A binder for this site has to reconcile different kinds of chemistry. The surface is largely helical and mixes nonpolar side chains with amides and charges, and covering a polar group costs it its water unless the binder supplies a new partner. The target is a bacterial SMc04008-like domain-containing protein, and the binder is a nanobody. Every structure and binding effect here is computed, not measured.

Target sequence: MTDTRTELEAAVFRRLVQHLRDRPEVQNIDLMNLAGFCRNCLSNWYADAAAEKGEPIDKEAARELVYGMPYAEWKARHQTEATPEQQAAFAAKQAAAHKA

Starting nanobody: QVQLVESGGGLVQAGDSLRLSCAASGRTSSTSAMAWFRQAPGKEREFVAAINENVDLTYYADSVRGRFTISKDNAKNTVNLRMNSLKSEDTAIYYCAANVGGLPVNLPNEKEYNYWGQGTQVTVSS

Co-folded model of the target and the binder:
């Protein structure tokens, strides 16, 4: 892996994170139901990578890197209670996977 | 790297309530889900309840829906199971489980969980 490839991947990651920050109306449950991951998944992956390099960060620090603010603040400002439709979609995925 | 310790089990009467707790310690920064499973003597271990911590949504087995409540205390890094209207069928060893570092798409599936507690006995007498 060259330094150039690493820099390109970092640039794409920074662009992705900014794109998500610019669309706070898109809920984590929407992302999860559509694609199987969400903003908190990105922060978890970052925290895992940091730990693997021997430089662990705590969960809230990793979330702040993705959200650009403390996660509790982002939730208060932007997160809505999951709708019955969002909950039903979530539950249906659990039921279907369980039978498999 | 993650340790889960259950507590709160015991002997109760049918119709009673009981609260189980699971304390998580170690490298818990990437915990994505926590769950309760149970195993009665001579039966396969079965799913009870889970919370997906990435989206703050819960999922329950049909047999406990409406009677059991799973919740997370982030300050204490514990997950709780409040069990109301207990029945003799709820008698089992209850296990806490966690998905750390993964992407839990199938909360009822045991394979989603890479850390397990030792279990706590719940006995419901008639």
């Amino acid at each position: 892996m060259t330094d150039t490839r690493t820099e390109l991947e970092a640039a794409v990651f920074r662009r992705l994170v900014q794109h998500l920050r610019d669309r706070p109306e898109v809920q984590n449950i929407d992302l999860m139901n559509l694609a199987g991951f969400c903003r908190n998944c990105l922060s978890n992956w970052y925290a895992d990578a940091a730990a693997e390099k021997g430089e662990p960060i705590d969960k809230e620090a990793a979330r702040e890197l993705v959200y650009g603010m403390p996660y509790a603040e982002w939730k208060a400002r932007h997160q809505t209670e999951a709708t019955p439709e969002q909950q039903a979609a979530f539950a249906a995925k659990q039921a279907a996977a369980h039978k498999a | 790297q993650v340790q889960l310790v259950e507590s709160g089990g015991g002997l109760v009467q049918a119709g009673d309530s009981l609260r189980l707790s699971c304390a998580a310690s170690g490298r818990t920064s990437s915990t994505s889900a926590m769950a309760w499973f149970r195993q009665a003597p001579g039966k396969e271990r079965e799913f009870v309840a889970a919370i997906n911590e990435n989206v703050d949504l819960t999922y329950y087995a049909d047999s406990v829906r409406g009677r059991f409540t799973i919740s997370k205390d982030n300050a204490k890094n514990t997950v709780n199971l409040r069990m109301n209207s207990l029945k003799s069928e709820d008698t089992a060893i209850y296990y806490c489980a966690a998905n750390v570092g993964g992407l839990p798409v199938n909360l009822p599936n045991e394979k989603e969980y890479n850390y397990w507690g030792q279990g706590t006995q719940v006995t419901v007498s008639s």

Numbering runs sequentially along each chain, not by an antibody scheme. Changes are always in the binder, and each design is compared with the parent sequence, the best one so far.

The first design, L107Y with P108I, is predicted to bind the target no differently, so the parent stays. In CDR3, tyrosine rests against target F90 and Q94 as leucine does, but loses the backbone hydrogen bond to Q94. Isoleucine gives up proline's marginal contacts. The larger ring finds no new partner.

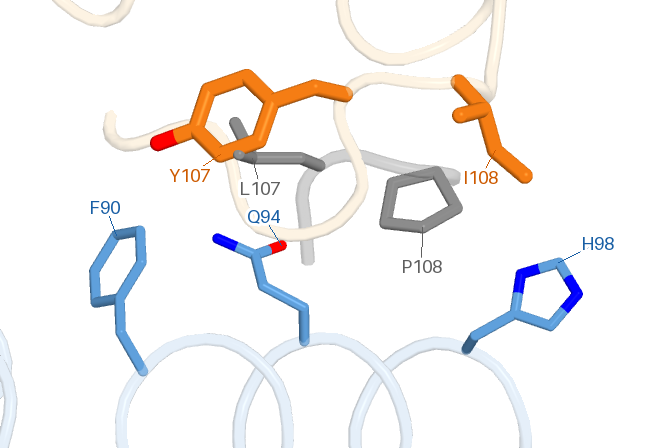
L107Y and P108I near target F90, Q94 and H98, with old side chains gray, new ones orange and target residues blue. The close-ups each come from a single predicted structure, whose polar contacts are dashed; some don't hold up in repeat predictions, and the text doesn't count them.

The N54L variant is expected to bind better, and becomes the parent sequence. This CDR2 position trades a hydrogen bond to target N44 for contact with target M32, while still meeting N40 and C41 and keeping its backbone bond to N40. Leucine is close to asparagine in size, and its nonpolar tip plausibly suits the sulfur-containing neighbors.

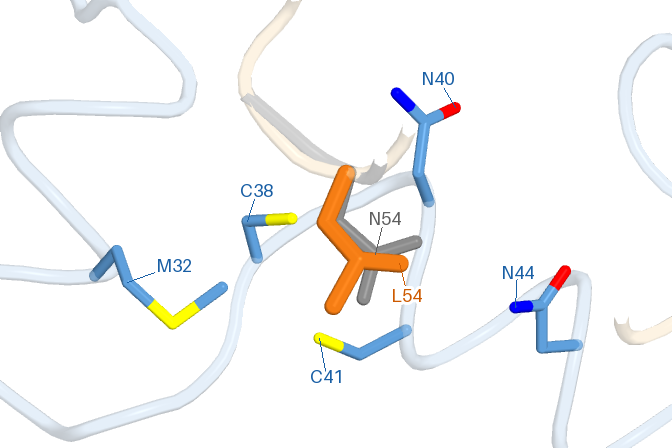
N54L beside target M32, C38, N40, C41 and N44.

With Y59M and L103F, predicted binding worsens, and neither is kept. Position 59 only grazes the target before and after, and phenylalanine meets target C41 just as leucine does. Binder R27 loses a hydrogen bond to target A51, but the local contacts explain little.

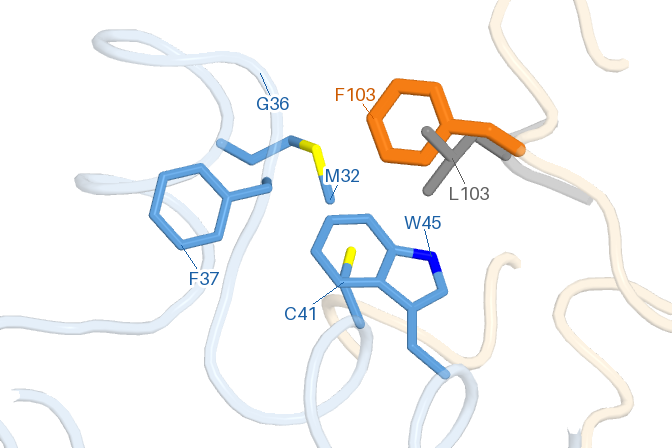
L103F among target M32, G36, F37, C41 and W45.

Combining T31I with N106D makes the modelled binding worse, so both are set aside. In CDR1, position 31 keeps its backbone bond to target K59 but loses the one to N44. Aspartate loses N106's hydrogen bond to target H98. Either loss could matter.

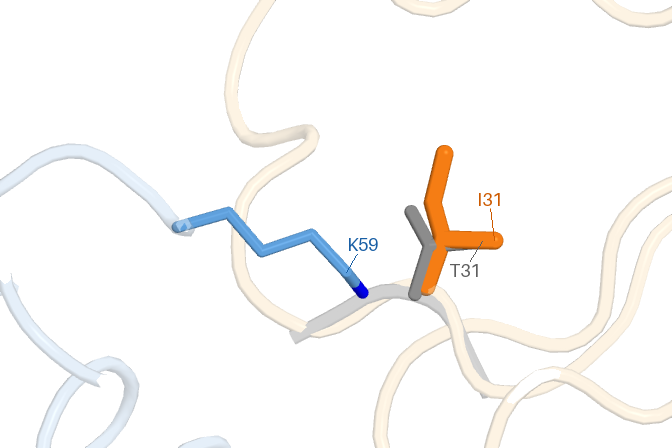
T31I beside target K59.

The R27S and S32T variant is expected to bind worse, and the parent stands. Serine lacks arginine's reach to target A51, and threonine does not keep S32's hydrogen bond to target N44. Binder S29 also loses bonds, and new salt bridges elsewhere apparently fail to compensate.

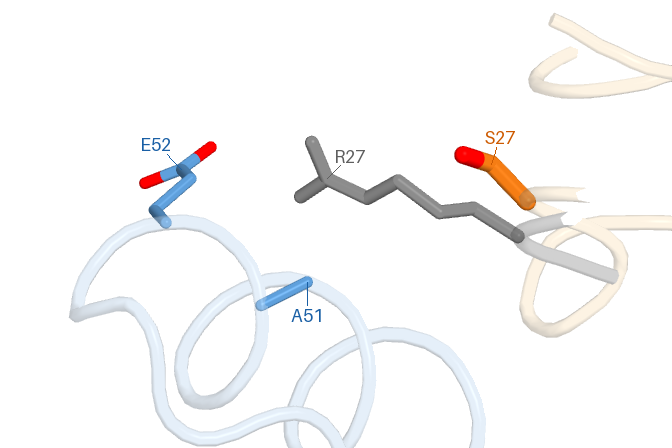
R27S near target A51 and E52.

For T31I with P104F, the predicted verdict is improved binding, and both enter the parent sequence. Proline makes no lasting contact, whereas phenylalanine reaches target M32, G36, F90, K93 and Q94. I31 again keeps only its backbone bond to target K59. The ring's broad nonpolar contact is the likelier source of the gain, though P104F is never tried alone.

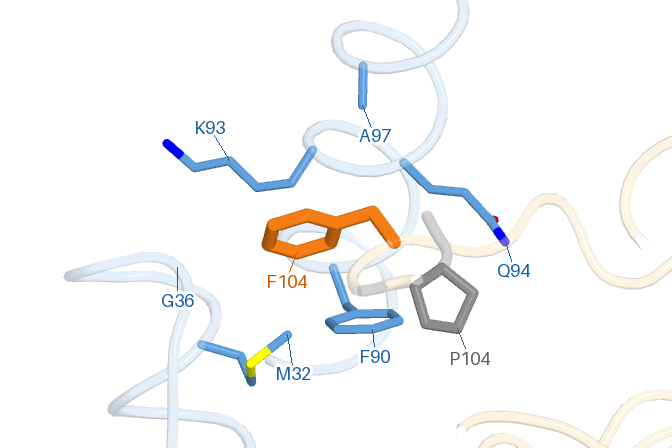
P104F among target M32, G36, F90, K93, Q94 and A97.

Pairing L54F with V55S makes predicted binding far worse, and the pair is dropped. In the parent, V55 nestles against target N28, I29, M32 and F90. The variant cannot be placed reliably, so its contacts are unknown. Crowding at 54 and lost nonpolar surface at 55 are both plausible.

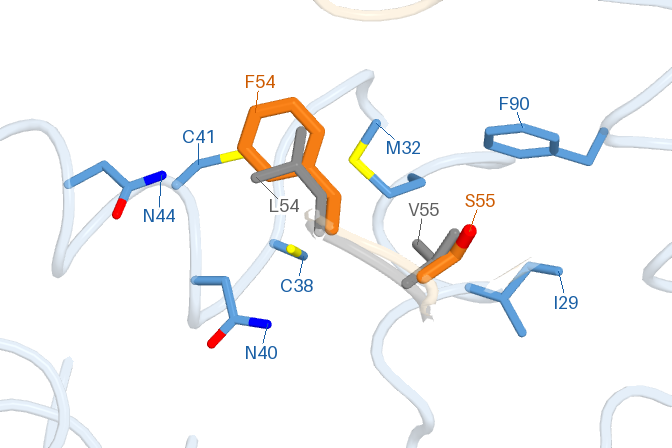
L54F and V55S near target I29, M32, N40, C41 and F90.

The L54Y and F104S variant is also expected to bind far worse, and is discarded. Tyrosine keeps leucine's contacts and adds target M32 and C38. Serine offers a backbone bond to target H98 but surrenders everything the phenylalanine ring covers, which may outweigh those additions.

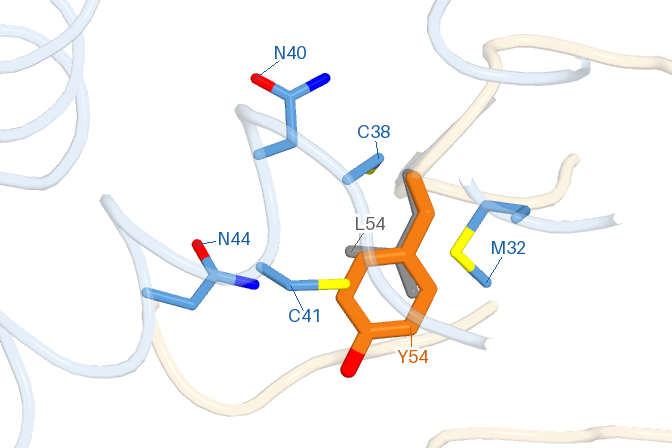
L54Y beside target M32, C38, N40, C41 and N44.

With F104V and V105A, computed binding worsens sharply, leaving the parent in place. Alanine preserves the backbone bond from 105 to target Q94, but valine at 104 has no persistent partner. Being nonpolar seems insufficient here without the size to reach the target.

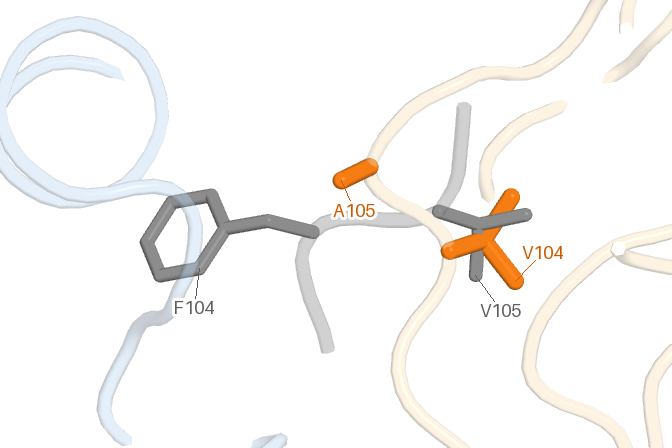
F104V and V105A, with the old binder laid onto the new pose and no target residue close enough to draw.

Together, V55S and F104S make the expected binding far worse, and neither is retained. No trustworthy arrangement of the complex emerges. Both original side chains touch target M32 and F90, so two small polar replacements presumably strip the cover from a shared hydrophobic patch.

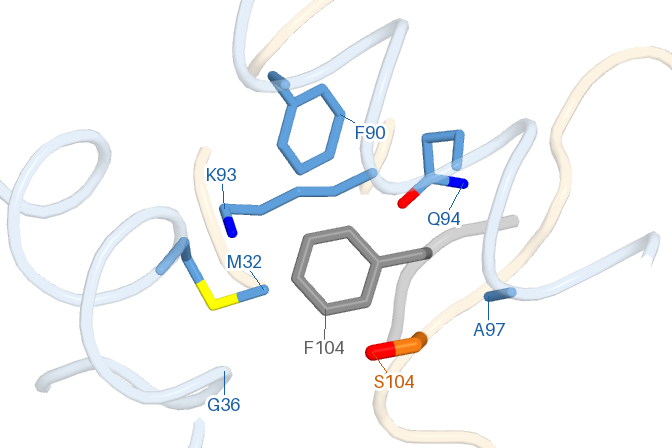
F104S near target M32, G36, F90, K93, Q94 and A97.

The D56I and E112Y variant is predicted to bind far worse, and is not kept. In CDR2, D56 forms a salt bridge with target K75 and hydrogen bonds with Y71 and Q79, whereas isoleucine merely leans on Q79. Tyrosine at 112 preserves glutamate's interactions with target H98, so suspicion falls on the missing carboxylate.

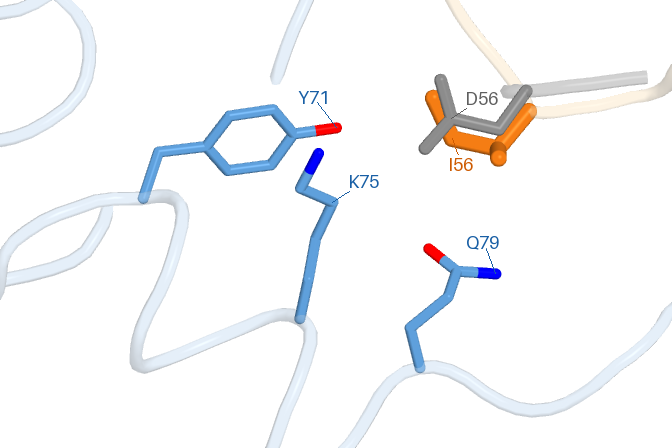
D56I beside target Y71, K75 and Q79.

For L54F with D56I, modelled binding falls steeply, and the parent stays. This variant has no dependable placement on the target. It adds bulk where leucine meets target N40 and C41 and removes the charge facing K75, and these effects cannot be separated.

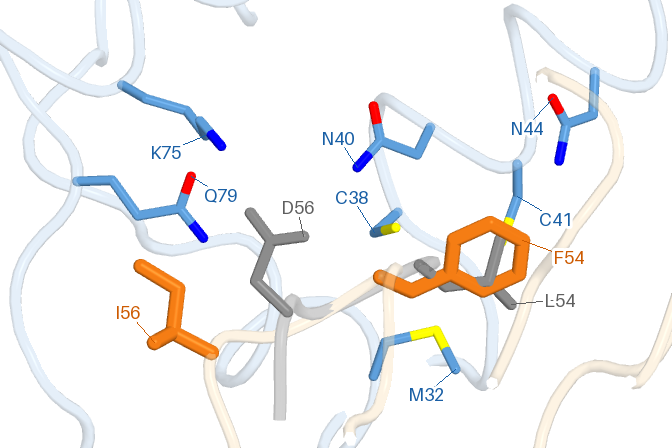
L54F and D56I near target M32, N40, C41, K75 and Q79.

Introducing R27Y and V105W makes predicted binding far worse, so both are dropped. Tyrosine exchanges R27's salt bridge with target D48 for hydrogen bonds to A47 and D48 and contact with A51. Tryptophan keeps the backbone bond to target Q94 and adds nothing. Binder E53 also loses its salt bridge to target K59, so weaker charge pairing may contribute.

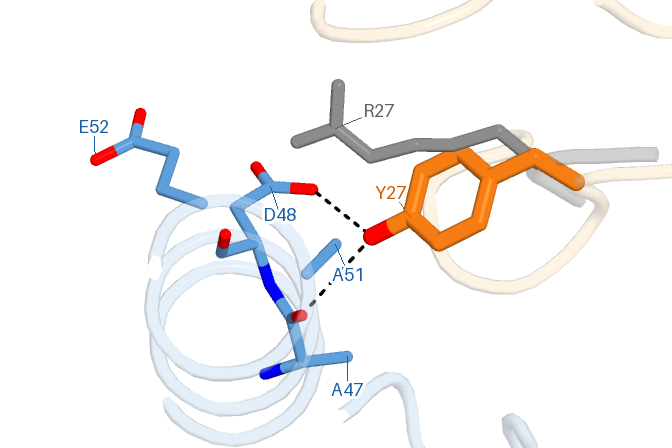
R27Y beside target A47, D48, A51 and E52.

The R27S and D56G variant is expected to bind worse, and is set aside. Serine loses the salt bridge to target D48, while glycine abandons K75 and Y71 and only brushes Q79. Both changes remove a charge that complements the target, a likely reason for the decline.

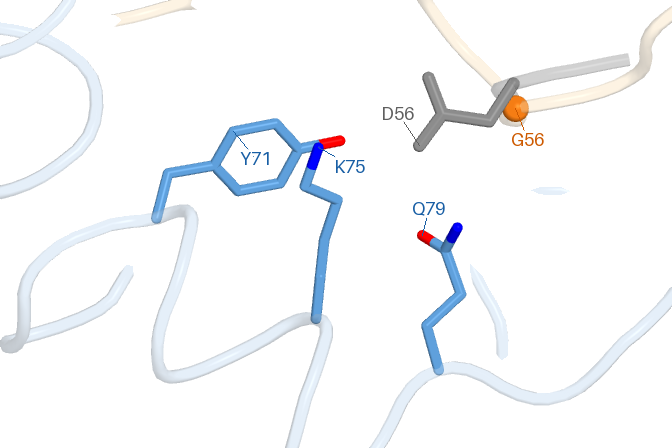
D56G near target Y71, K75 and Q79.

With S29K and L54Y, the computed verdict is much weaker binding, and the parent stands. Lysine gains a salt bridge to target E52 but gives up serine's contacts with D48 and K59. Tyrosine again adds target M32 and C38, while binder I31, N74 and E112 lose hydrogen bonds. A ring at 54 may shift the wider fit, though it is never tried alone.

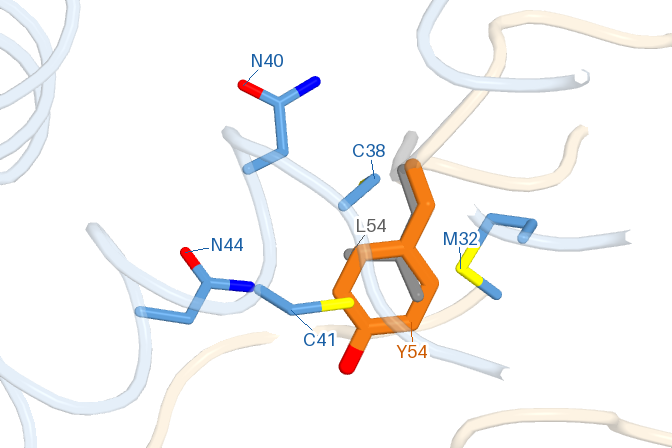
L54Y among target M32, C38, N40, C41 and N44.

On its own, S30R leaves predicted binding about the same, and is not adopted. Arginine turns serine's hydrogen bond with target D48 into a salt bridge, but neighboring binder S29 loses its own bond to D48. This looks like an even trade.

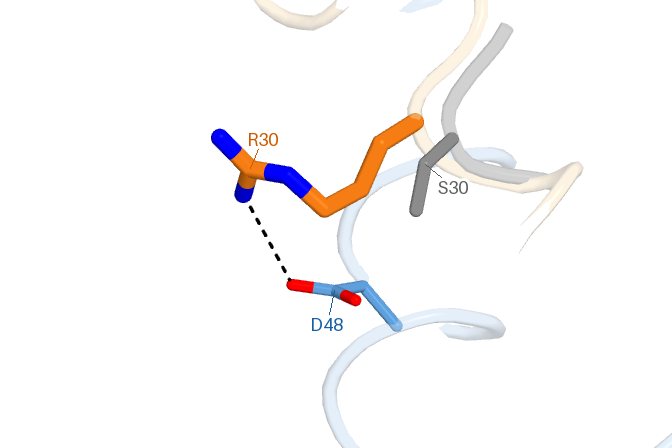
S30R beside target D48.

The N52Q and V105S variant is expected to bind better, and becomes the parent sequence. Glutamine, one carbon longer, settles against target F90, which asparagine only skims. Serine keeps the backbone bond to target Q94, and binder Y59 gains a hydrogen bond to that residue too. Binder L54 regains contact with target M32. The fit seems snugger, but neither change can take sole credit.

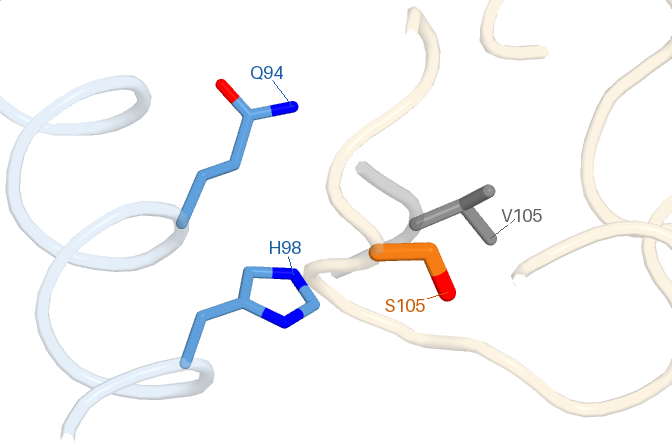
V105S near target Q94 and H98.

For L54N with N106Y, modelled binding holds roughly steady, and the parent stays. Asparagine keeps the backbone bond to target N40 but loses leucine's packing. Tyrosine still touches target H98, without the backbone bond. The contacts do not explain why these losses cost so little, but they caution against calling leucine indispensable.

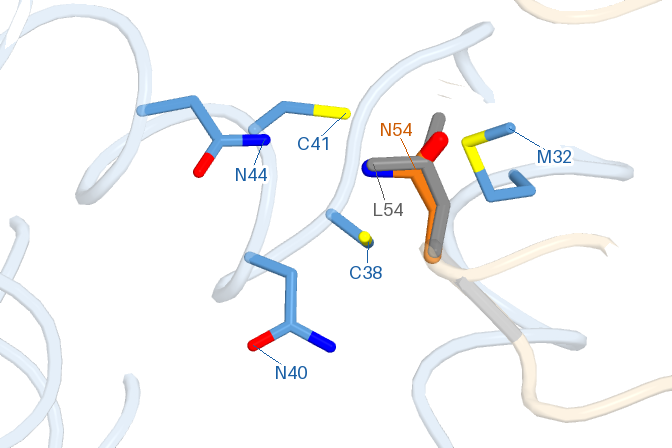
L54N beside target M32, C38, N40, C41 and N44.

The single change L107E makes predicted binding worse, and is not kept. Both side chains only graze target Q94, so contacts give no explanation. Since tyrosine is tolerated here alongside P108I, the unpartnered charge may be the problem.

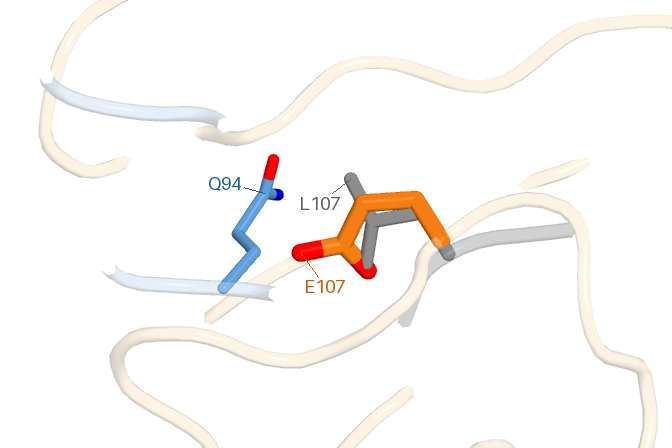
L107E near target Q94.

The best design overall carries T31I, N52Q, N54L, P104F and V105S. It is predicted to bind far better than the starting nanobody, with a confidently modelled interface.

Final sequence: QVQLVESGGGLVQAGDSLRLSCAASGRTSSISAMAWFRQAPGKEREFVAAIQELVDLTYYADSVRGRFTISKDNAKNTVNLRMNSLKSEDTAIYYCAANVGGLFSNLPNEKEYNYWGQGTQVTVSS

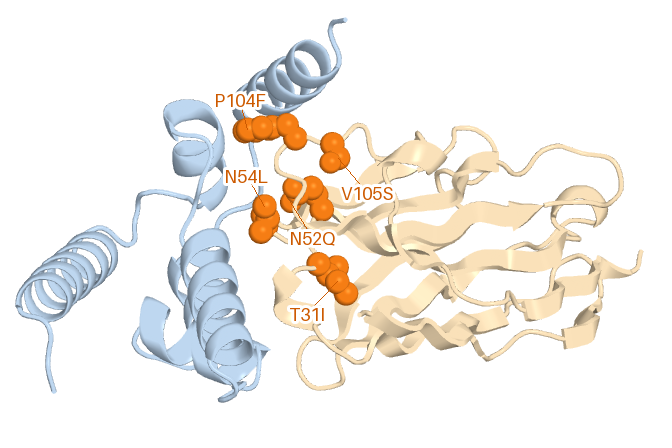
The whole final complex, with the target pale blue, the binder pale orange and side chains that differ from the start as orange spheres.

The predictions favor a binder that covers the target's hydrophobic patch around M32 and F90. That means a large aromatic side chain at binder position 104, a compact nonpolar one at 55, and leucine at 54 against target N40 and C41, although asparagine there is tolerated in one combination. Glutamine at 52 adds contact with target F90, in partnership with serine at 105.

Around this patch, they favor matched polar groups: aspartate at 56 for target K75 and Q79, glutamate at 53 facing target K59, and hydrogen bonds from CDR1 to target N44, D48 and K59 and from CDR3 to target Q94 and H98. Arginine at 27 is also worth keeping. They disfavor glutamate at 107 and, on the evidence of paired changes only, rings at 54, serine at 55, small side chains at 104 and loss of the carboxylate at 56.